Engineer: The site has a lysine standing between acidic residues on one side and a hydrophobic patch on the other. It belongs to a phasin family protein from an Alkalilimnicola species, and the binder is a nanobody.

Target: MYAEIINKTTEQFQQLQAPVKQFNSLVVDHMDKLTQFQLDAAQSYAELGMQNLRAALEVKQPQDLQQYVGQQKSVAETVSKKLNDDATTLVALNKGFVEGVQKLAEEAKPVAAEAPKAKPAARKSAARKSA

Starting nanobody: QVQLVESGGGSVQAGGSLRLSCAASGSIYSIQKMGWYRQAPGKQRELVAAIYDDGLTIYADFVKGRFTISRDNAKNTVYLQMNSLKPEDTAVYYCKAYVRPPGSKGRGSKYWGQGTQVTVSS

Here is the predicted structure of the unmutated complex.
Amino acid sequence: MYAEIINKTTEQFQQLQAPVKQFNSLVVDHMDKLTQFQLDAAQSYAELGMQNLRAALEVKQPQDLQQYVGQQKSVAETVSKKLNDDATTLVALNKGFVEGVQKLAEEAKPVAAEAPKAKPAARKSAARKSA
Amino acid sequence: QVQLVESGGGSVQAGGSLRLSCAASGSIYSIQKMGWYRQAPGKQRELVAAIYDDGLTIYADFVKGRFTISRDNAKNTVYLQMNSLKPEDTAVYYCKAYVRPPGSKGRGSKYWGQGTQVTVSS
């Protein structure tokens, strides 16, 4: 009977929509975190660069030059610490995203296990495009 | 309007502990991220720890293992438990939050607290 086929097809479609929506949400959330991180980092490095440039413009006497050159070690240490903290942040963000995807895949296994056992037509490329 | 109010700073001996709190108030739909930054005299402001709304935590390399960040979503409050404090931890600690006001679908806006002094004696 056509009603039973329609009900099974509707149920299969609904089961696939939830994982796709959850994955898209994870991707958008990850992109938001990355964008926020990149903007904050860019602002921080720009502020450091401007501070150092202004310090260079205050060099008027030979004593000022020696002090400015000496300060460049401190600037390098500050940049090194910022790079390390930024790398740590980036690694944590990417790890959090990967763990989120793995958790979603584990929750979707019962849905995938109920998929048809016959060899389905290859519509997988169309489904991946909808992401 | 959103306000961040820090508390819990003070003076402590090396090896001691402090717990910082930062409460957010005002027009808040959601808080995407809360965190702690610090600034010692003559130094740049640097990340200490941050926590996202999904529970993901980030710690700066220098504080890993000694500090623990947590948040209470019901109170819009973030905490920083600081253990095994060292004299080099002496700084003004600032709370930072990314807050979406009601009706916003975009990125949250950045807000800073006033800062709370932490002093660690030898």
């Amino acid at each position: 009977m056509y009603a039973e086929i329609i009900n099974k097809t509707t149920e299969q479609f609904q089961q696939l929509q939830a994982p796709v929506k959850q994955f898209n949400s994870l991707v958008v959330d990850h992109m938001d975190k990355l964008t926020q991180f990149q903007l904050d980092a860019a602002q921080s490095y720009a502020e450091l660069g401007m501070q150092n440039l202004r310090a260079a413009l205050e060099v008027k006497q030979p004593q000022d030059l020696q002090q400015y050159v000496g300060q460049q070690k401190s600037v390098a240490e500050t940049v090194s610490k910022k790079l390390n903290d930024d790398a740590t942040t980036l690694v944590a963000l990417n790890k959090g995203f990967v763990e989120g995807v793995q958790k979603l895949a584990e929750e979707a296994k019962p849905v995938a296990a109920e998929a048809p056992k016959a060899k389905p037509a290859a519509r997988k490329s169309a489904a991946r495009k909808s992401a | 309007q959103v306000q961040l109010v820090e508390s819990g700073g003070g003076s402590v001996q090396a090896g001691g502990s402090l717990r910082l709190s930062c409460a957010a108030s005002g027009s808040i739909y959601s808080i995407q991220k809360m965190g702690w930054y610090r600034q010692a005299p003559g130094k740049q402001r640097e990340l200490v720890a941050a926590i996202y709304d999904d529970g993901l935590t980030i710690y700066a390399d220098f504080v890993k293992g000694r500090f623990t960040i947590s948040r209470d979503n019901a109170k819009n409050t973030v905490y920083l438990q600081m253990n095994s404090l060292k004299p080099e931890d002496t700084a003004v600690y600032y709370c930072k939050a990314y807050v979406r006001p009601p009706g916003s679908k975009g990125r949250g806006s950045k807000y800073w607290g006033q800062g709370t002094q932490v002093t660690v004696s030898s």

How do they meet?

Analyst: Every structure and outcome here is a model's prediction, untested by experiment. Numbering runs sequentially along each chain, without an antibody scheme. The site is helical, and that lysine is Lys33. The binder's CDR2 lies against it and the nearby Thr89 and Leu93, while CDR3 reaches the target's Asp32, Gln36 and Asp40. Each step is compared with the reference, the best design so far.

Engineer: The first step changes the binder's Tyr52 to Leu and Asp54 to Leu, both in CDR2. What happens?

Analyst: The calculation strongly disfavors it. In the reference, Tyr52 rests against the target's Lys33 and Leu93, and Asp54 forms a salt bridge with Lys33. With the leucines, the nanobody has no reliable placement, and either change could be responsible.

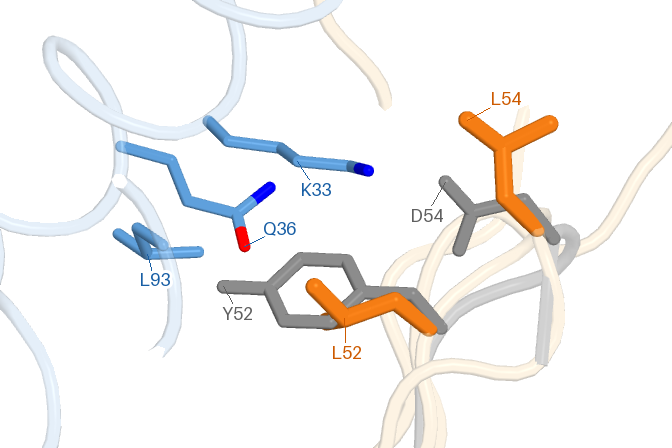
Tyr52 to Leu and Asp54 to Leu, overlaid on the reference pose near target Lys33 and Leu93, with old side chains gray, new ones orange and target residues blue. In every panel, a dashed line is a polar contact in that particular model; the discussion ignores those that don't recur across predictions.

Engineer: What about Tyr52 to Ala with Leu56 to Ile?

Analyst: That pair is predicted to bind far worse. Both original CDR2 residues contact the target's Leu93, and the variant's pose is uncertain. Removing the ring and moving the neighbor's branch point may spoil their shared fit.

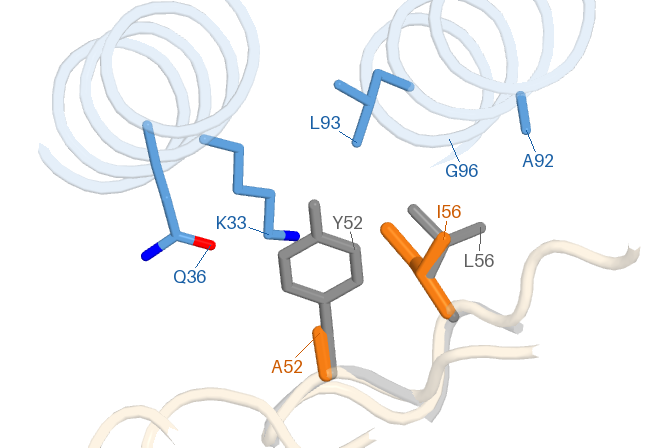
Tyr52 to Ala and Leu56 to Ile on the reference pose, near target Lys33, Ala92 and Leu93.

Engineer: And Asp54 to Arg alone?

Analyst: It is predicted to be deleterious. The salt bridge switches from the target's Lys33 to its Asp29. The binder's Ile58 gains contact with Ala92, but its Asp53 comes close to the like-charged Asp29, and its Arg107 loses a salt bridge to Asp32 and contact with Thr35. The new pairing apparently does not repay the rearrangement.

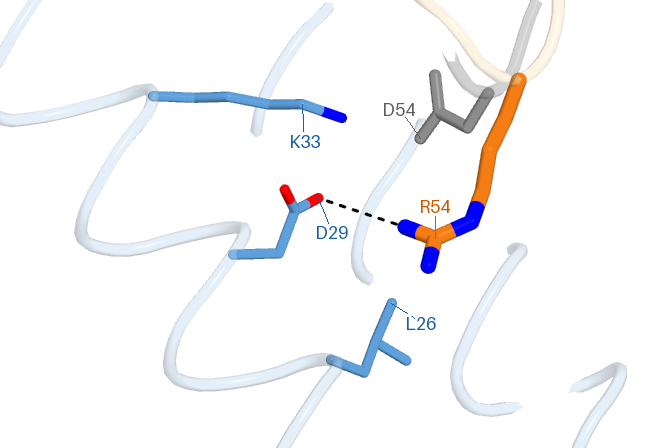
Asp54 to Arg, with target Asp29 and Lys33.

Engineer: How does Tyr52 to Ala fare with Ile58 to Leu?

Analyst: It is heavily disfavored by the calculation. Ile58, also in CDR2, normally sits against the target's Thr89, but this variant finds no dependable pose. The missing tyrosine is a recurring suspect, though it has not been changed alone.

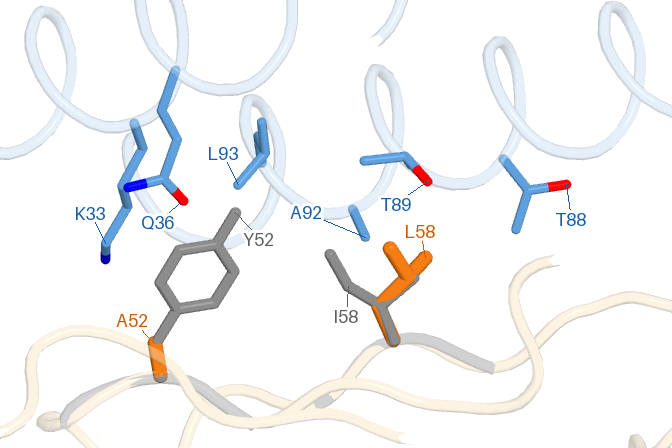
Tyr52 to Ala and Ile58 to Leu on the reference pose, near target Lys33, Thr89 and Leu93.

Engineer: In CDR3, what does Arg100 to Ile do?

Analyst: The change is predicted to be neutral, and the reference stays. Arginine's salt bridge to the target's Asp32 goes, and isoleucine makes no lasting contact. The binder's Tyr98 loses its hydrogen bond to Asp40, and Arg107 loses its Asp32 bridge and Thr35 contact. Meanwhile, the binder's Gln32 settles against the target's Lys33 and its Asp53 pairs with that lysine, which may compensate.

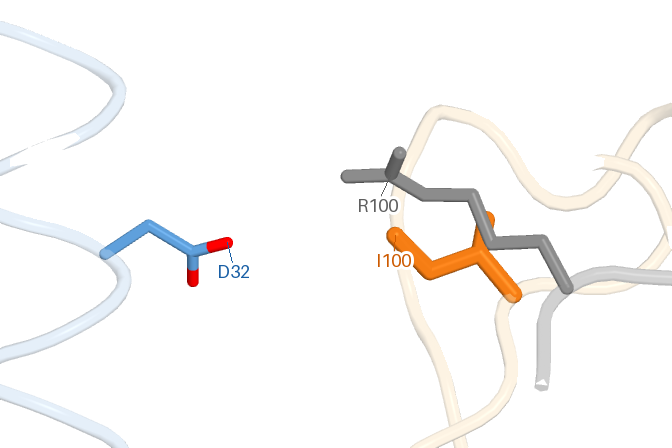
Arg100 to Ile, with target Asp32.

Engineer: Back in CDR2, what about Leu56 to Tyr?

Analyst: Much worse binding is predicted. Leucine lies against the target's Leu93, whereas tyrosine leaves the complex without a convincing pose. A larger, rigid ring with a polar tip probably suits this hydrophobic spot poorly.

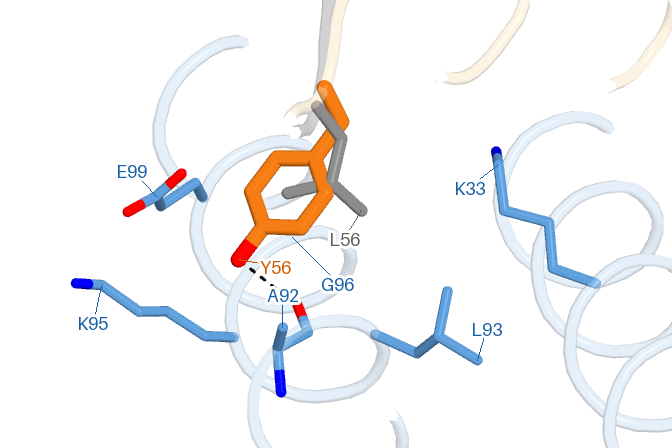
Leu56 to Tyr, near target Ala92, Leu93 and Gly96.

Engineer: And Leu56 to Arg together with Ile58 to Lys?

Analyst: These are predicted to be severely deleterious. The original side chains cover the target's Leu93 and Thr89, and no trustworthy pose remains without them. Burying positive charges on an uncharged patch near the target's Lys33 is plausibly costly, though their effects cannot be separated.

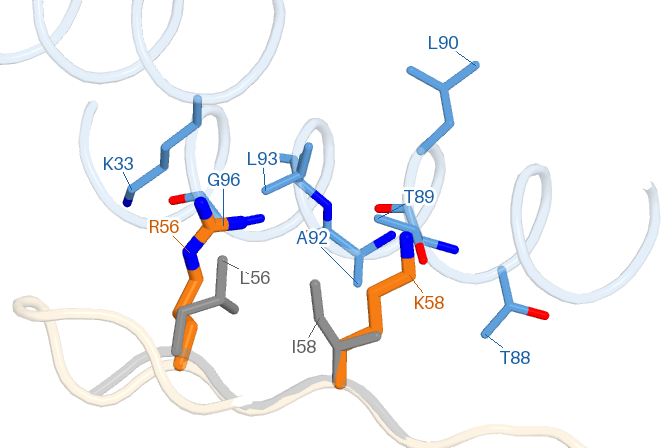
Leu56 to Arg and Ile58 to Lys on the reference pose, near target Thr89, Ala92 and Leu93.

Engineer: What comes of Arg107 to Gln in CDR3?

Analyst: The calculation is about indifferent, so it is not carried forward. Arginine bonds to both the side chain and backbone of the target's Asp32 and leans on Thr35, while glutamine holds no persistent contact. Hydrogen bonds from the binder's Asp61 and Tyr98 to the target's Asn84 and Asp40, respectively, also vanish. The contacts do not explain why this costs so little.

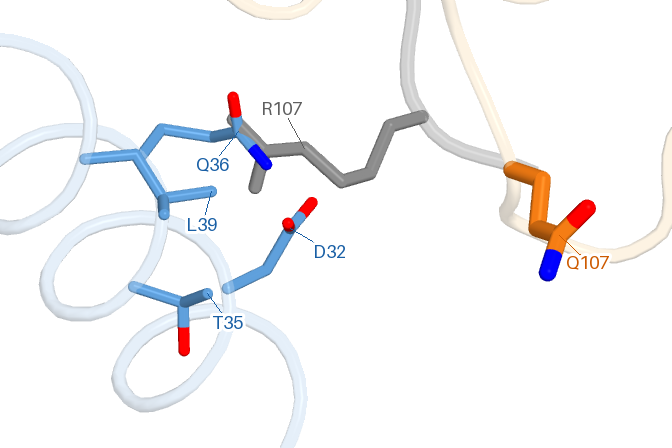
Arg107 to Gln, with target Asp32, Thr35 and Gln36.

Engineer: How about Tyr52 to Leu with Asp54 to Thr?

Analyst: That variant is predicted to bind far worse. The original residues both engage the target's Lys33, and their replacements give no settled pose. A small polar residue at 54 fails to rescue Leu52, just as a hydrophobic one does.

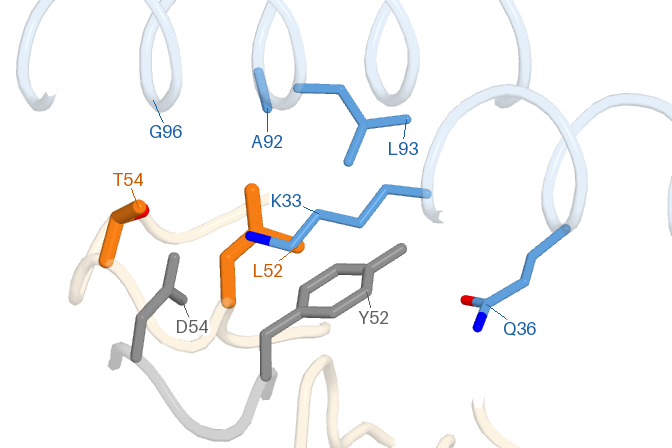
Tyr52 to Leu and Asp54 to Thr, near target Lys33 and Leu93.

Engineer: What about Asp54 to Asn, with Gly108 to Pro in CDR3?

Analyst: The calculation strongly favors this pair, and it becomes the reference. Asn54 gives up the salt bridge and only grazes the target's Asp29 and Lys33. Pro108 brushes Gln36, where glycine made no stable contact. The binder's Gln32 now rests on Lys33 and its framework Leu47 on Asp85, although Asp53 approaches the target's Asp29. Arg107 loses its Asp32 bridge and Thr35 contact, and lies by Gln36 and Leu39. Proline may stiffen the loop, and asparagine may ease the crowding of acids, but neither can be credited alone.

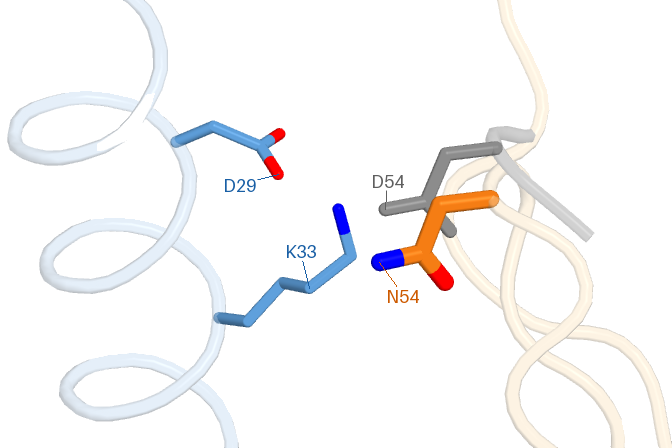
Asp54 to Asn, with target Asp29 and Lys33.

Engineer: From there, what do Tyr98 to His and Arg100 to Trp do in CDR3?

Analyst: They are predicted to be highly deleterious. His98 keeps tyrosine's hydrogen bond to the target's Asp40 but not its packing against Gln36 and Asp40. Trp100 merely skims Asp32, where arginine made a salt bridge. The binder's Leu47 also leaves Asp85, Arg107 loses its hydrogen bond to Gln36, and Asp53 moves away from Asp29. A bulky ring at 100 may disturb the loop.

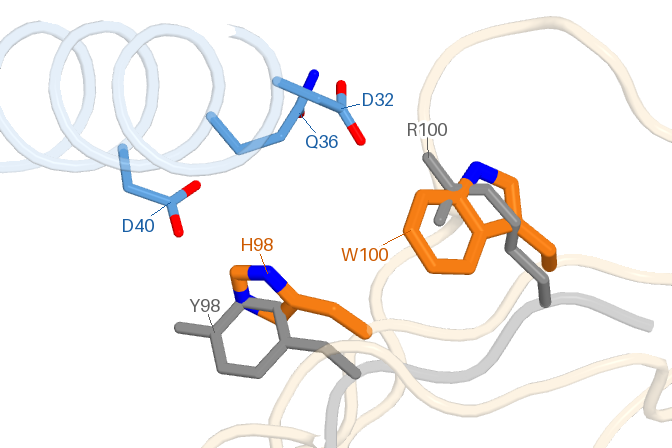
Tyr98 to His and Arg100 to Trp, with target Asp32, Gln36 and Asp40.

Engineer: And Tyr98 to Asn with Arg107 to Leu?

Analyst: Worse binding is predicted. Asn98 hardly reaches the target's Gln36 and loses Asp40. Leu107 rests on Thr35, replacing arginine's hydrogen bond to Gln36 and contact with Leu39. Again the binder's Leu47 leaves Asp85 and its Asp53 withdraws from Asp29. Losing polar contacts at both positions may be too much for this polar stretch.

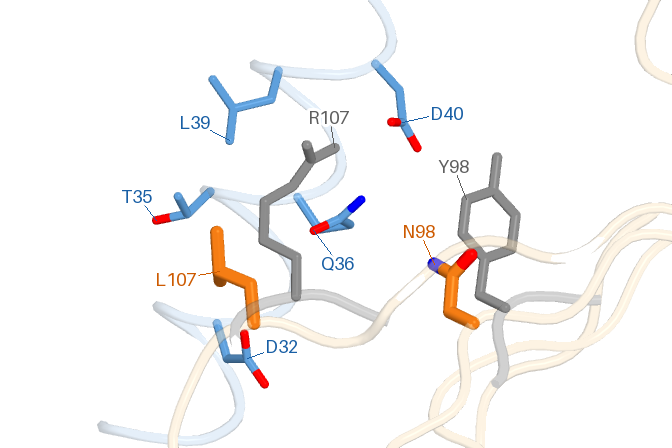
Tyr98 to Asn and Arg107 to Leu, with target Thr35, Gln36, Leu39 and Asp40.

Engineer: What does Asp53 to Ser do in CDR2?

Analyst: It is sharply disfavored by the calculation. In the reference, Asp53 sits near the target's Asp29 but also forms a salt bridge with Lys33. With serine, the pose becomes unreliable. The attraction seems to outweigh the repulsion, perhaps because Asn54 no longer offers that lysine a charge.

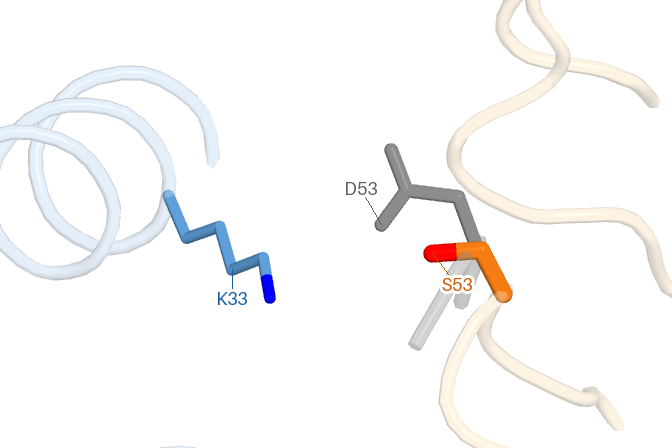
Asp53 to Ser, with target Lys33.

Engineer: How about Ile58 to Val, with Gly103 to Ser in CDR3?

Analyst: The pair is predicted to be neutral and is not kept. Valine preserves isoleucine's contact with the target's Thr89, and neither residue at 103 holds onto the target. A slightly smaller branched side chain appears sufficient at 58.

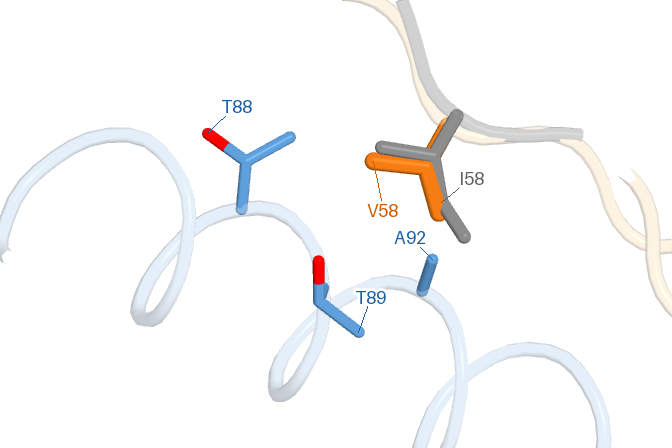
Ile58 to Val, with target Thr88, Thr89 and Ala92.

Engineer: And Tyr52 to Arg by itself?

Analyst: It is predicted to bind much worse. The tyrosine spans the target's Lys33 and Leu93, while arginine yields no credible pose. This isolates position 52. Arginine would bring like charge to the lysine, but the uncharged replacements also fare badly in their pairs, suggesting that the ring itself matters.

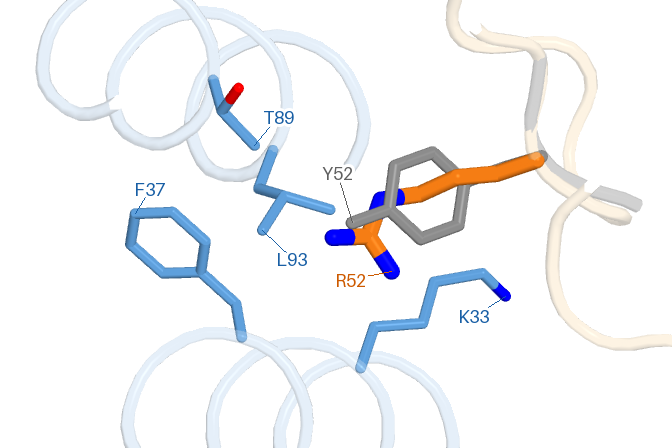
Tyr52 to Arg on the reference pose, near target Lys33, Phe37 and Leu93.

Engineer: What about Tyr98 to His by itself?

Analyst: The change is predicted to be beneficial and joins the reference. Tyrosine lies against the target's Gln36 and Asp40 and hydrogen bonds to the latter, while histidine only just reaches Asp40. The contacts do not explain the gain, though a smaller ring might give CDR3 room to settle. The result also points to Trp100 as the liability in the earlier pair, at least alongside His98.

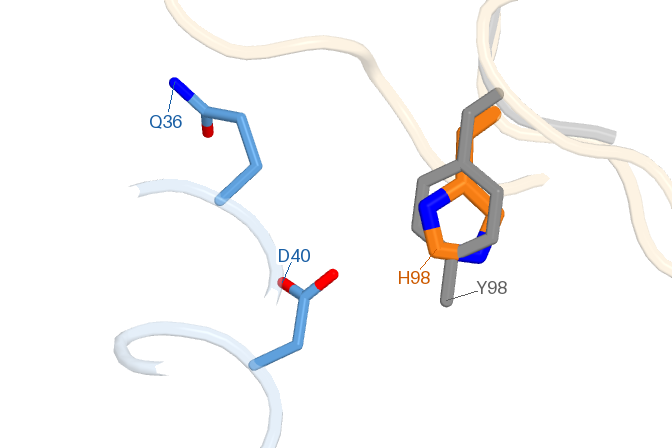
Tyr98 to His, with target Gln36 and Asp40.

Engineer: How does Tyr52 to Arg do with Ile58 to Leu?

Analyst: The calculation strongly disfavors it. The reference contacts the target's Lys33, Leu93 and Thr89 through these positions, and the variant cannot be placed with confidence. Arg52 is damaging alone, so this says little about Leu58.

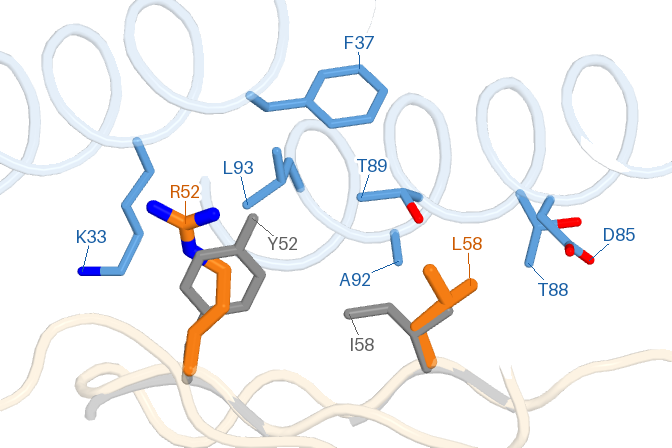
Tyr52 to Arg and Ile58 to Leu on the reference pose, near target Lys33, Thr89 and Leu93.

Engineer: And Tyr52 to Leu with Tyr59 to Phe, also in CDR2?

Analyst: This is predicted to be very deleterious, with no well-defined pose. Tyr59 makes only glancing contact with the target's Thr88, so losing Tyr52 from Lys33 and Leu93 is the likelier cause, although the step does not isolate it.

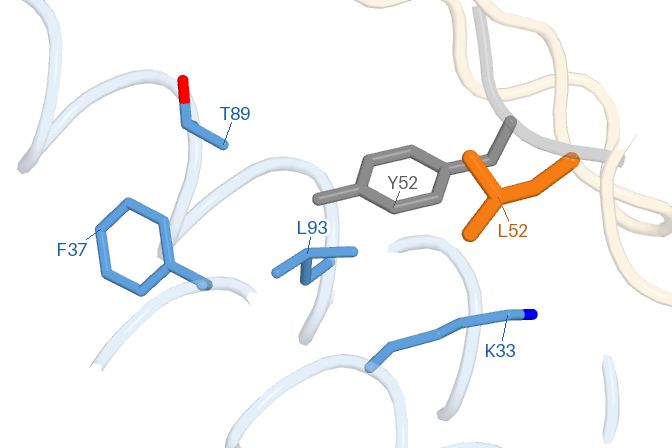
Tyr52 to Leu, near target Lys33, Phe37 and Leu93.

Engineer: Which design is best overall?

Analyst: The one carrying Asp54 to Asn, Tyr98 to His and Gly108 to Pro. It is predicted to bind far better than the start, with a confidently modelled interface.

Final nanobody: QVQLVESGGGSVQAGGSLRLSCAASGSIYSIQKMGWYRQAPGKQRELVAAIYDNGLTIYADFVKGRFTISRDNAKNTVYLQMNSLKPEDTAVYYCKAHVRPPGSKGRPSKYWGQGTQVTVSS

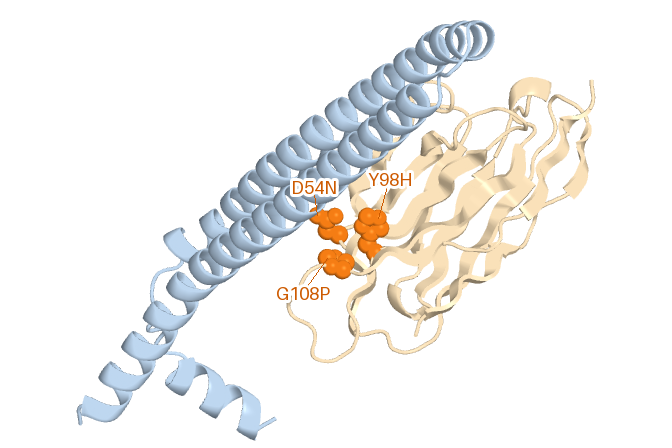
The whole final complex, with the target pale blue, the binder pale orange and the side chains that differ from the start as orange spheres.

Engineer: What does this target want from a binder?

Analyst: The predictions favor a CDR2 fitted around the target's Lys33 and the adjoining hydrophobic patch. That means the Tyr52 ring against Lys33 and Leu93, an acid at 53 to pair with the lysine, leucine at 56 against Ala92 and Leu93, and isoleucine or valine at 58 on Thr89. Neutral Asn54 is favored in combination with Pro108, which ends up against Gln36.

CDR3 meets the target's acids with positive charge: Arg100 pairs with Asp32, and Arg107 and Lys110 with Asp40. Each arginine is individually replaceable in the starting design, so they appear less critical than the CDR2 core, and histidine is preferred over tyrosine at 98. The framework adds contacts that no step changes directly, including the binder's Glu46 with Lys81, Leu47 with Asp85 and Asp61 with Asn84.

The predictions argue against replacing Tyr52, removing the charge at 53 once 54 is neutral, and placing tyrosine at 56, positive charges at 56 and 58 together, arginine at 54, or tryptophan at 100 alongside His98.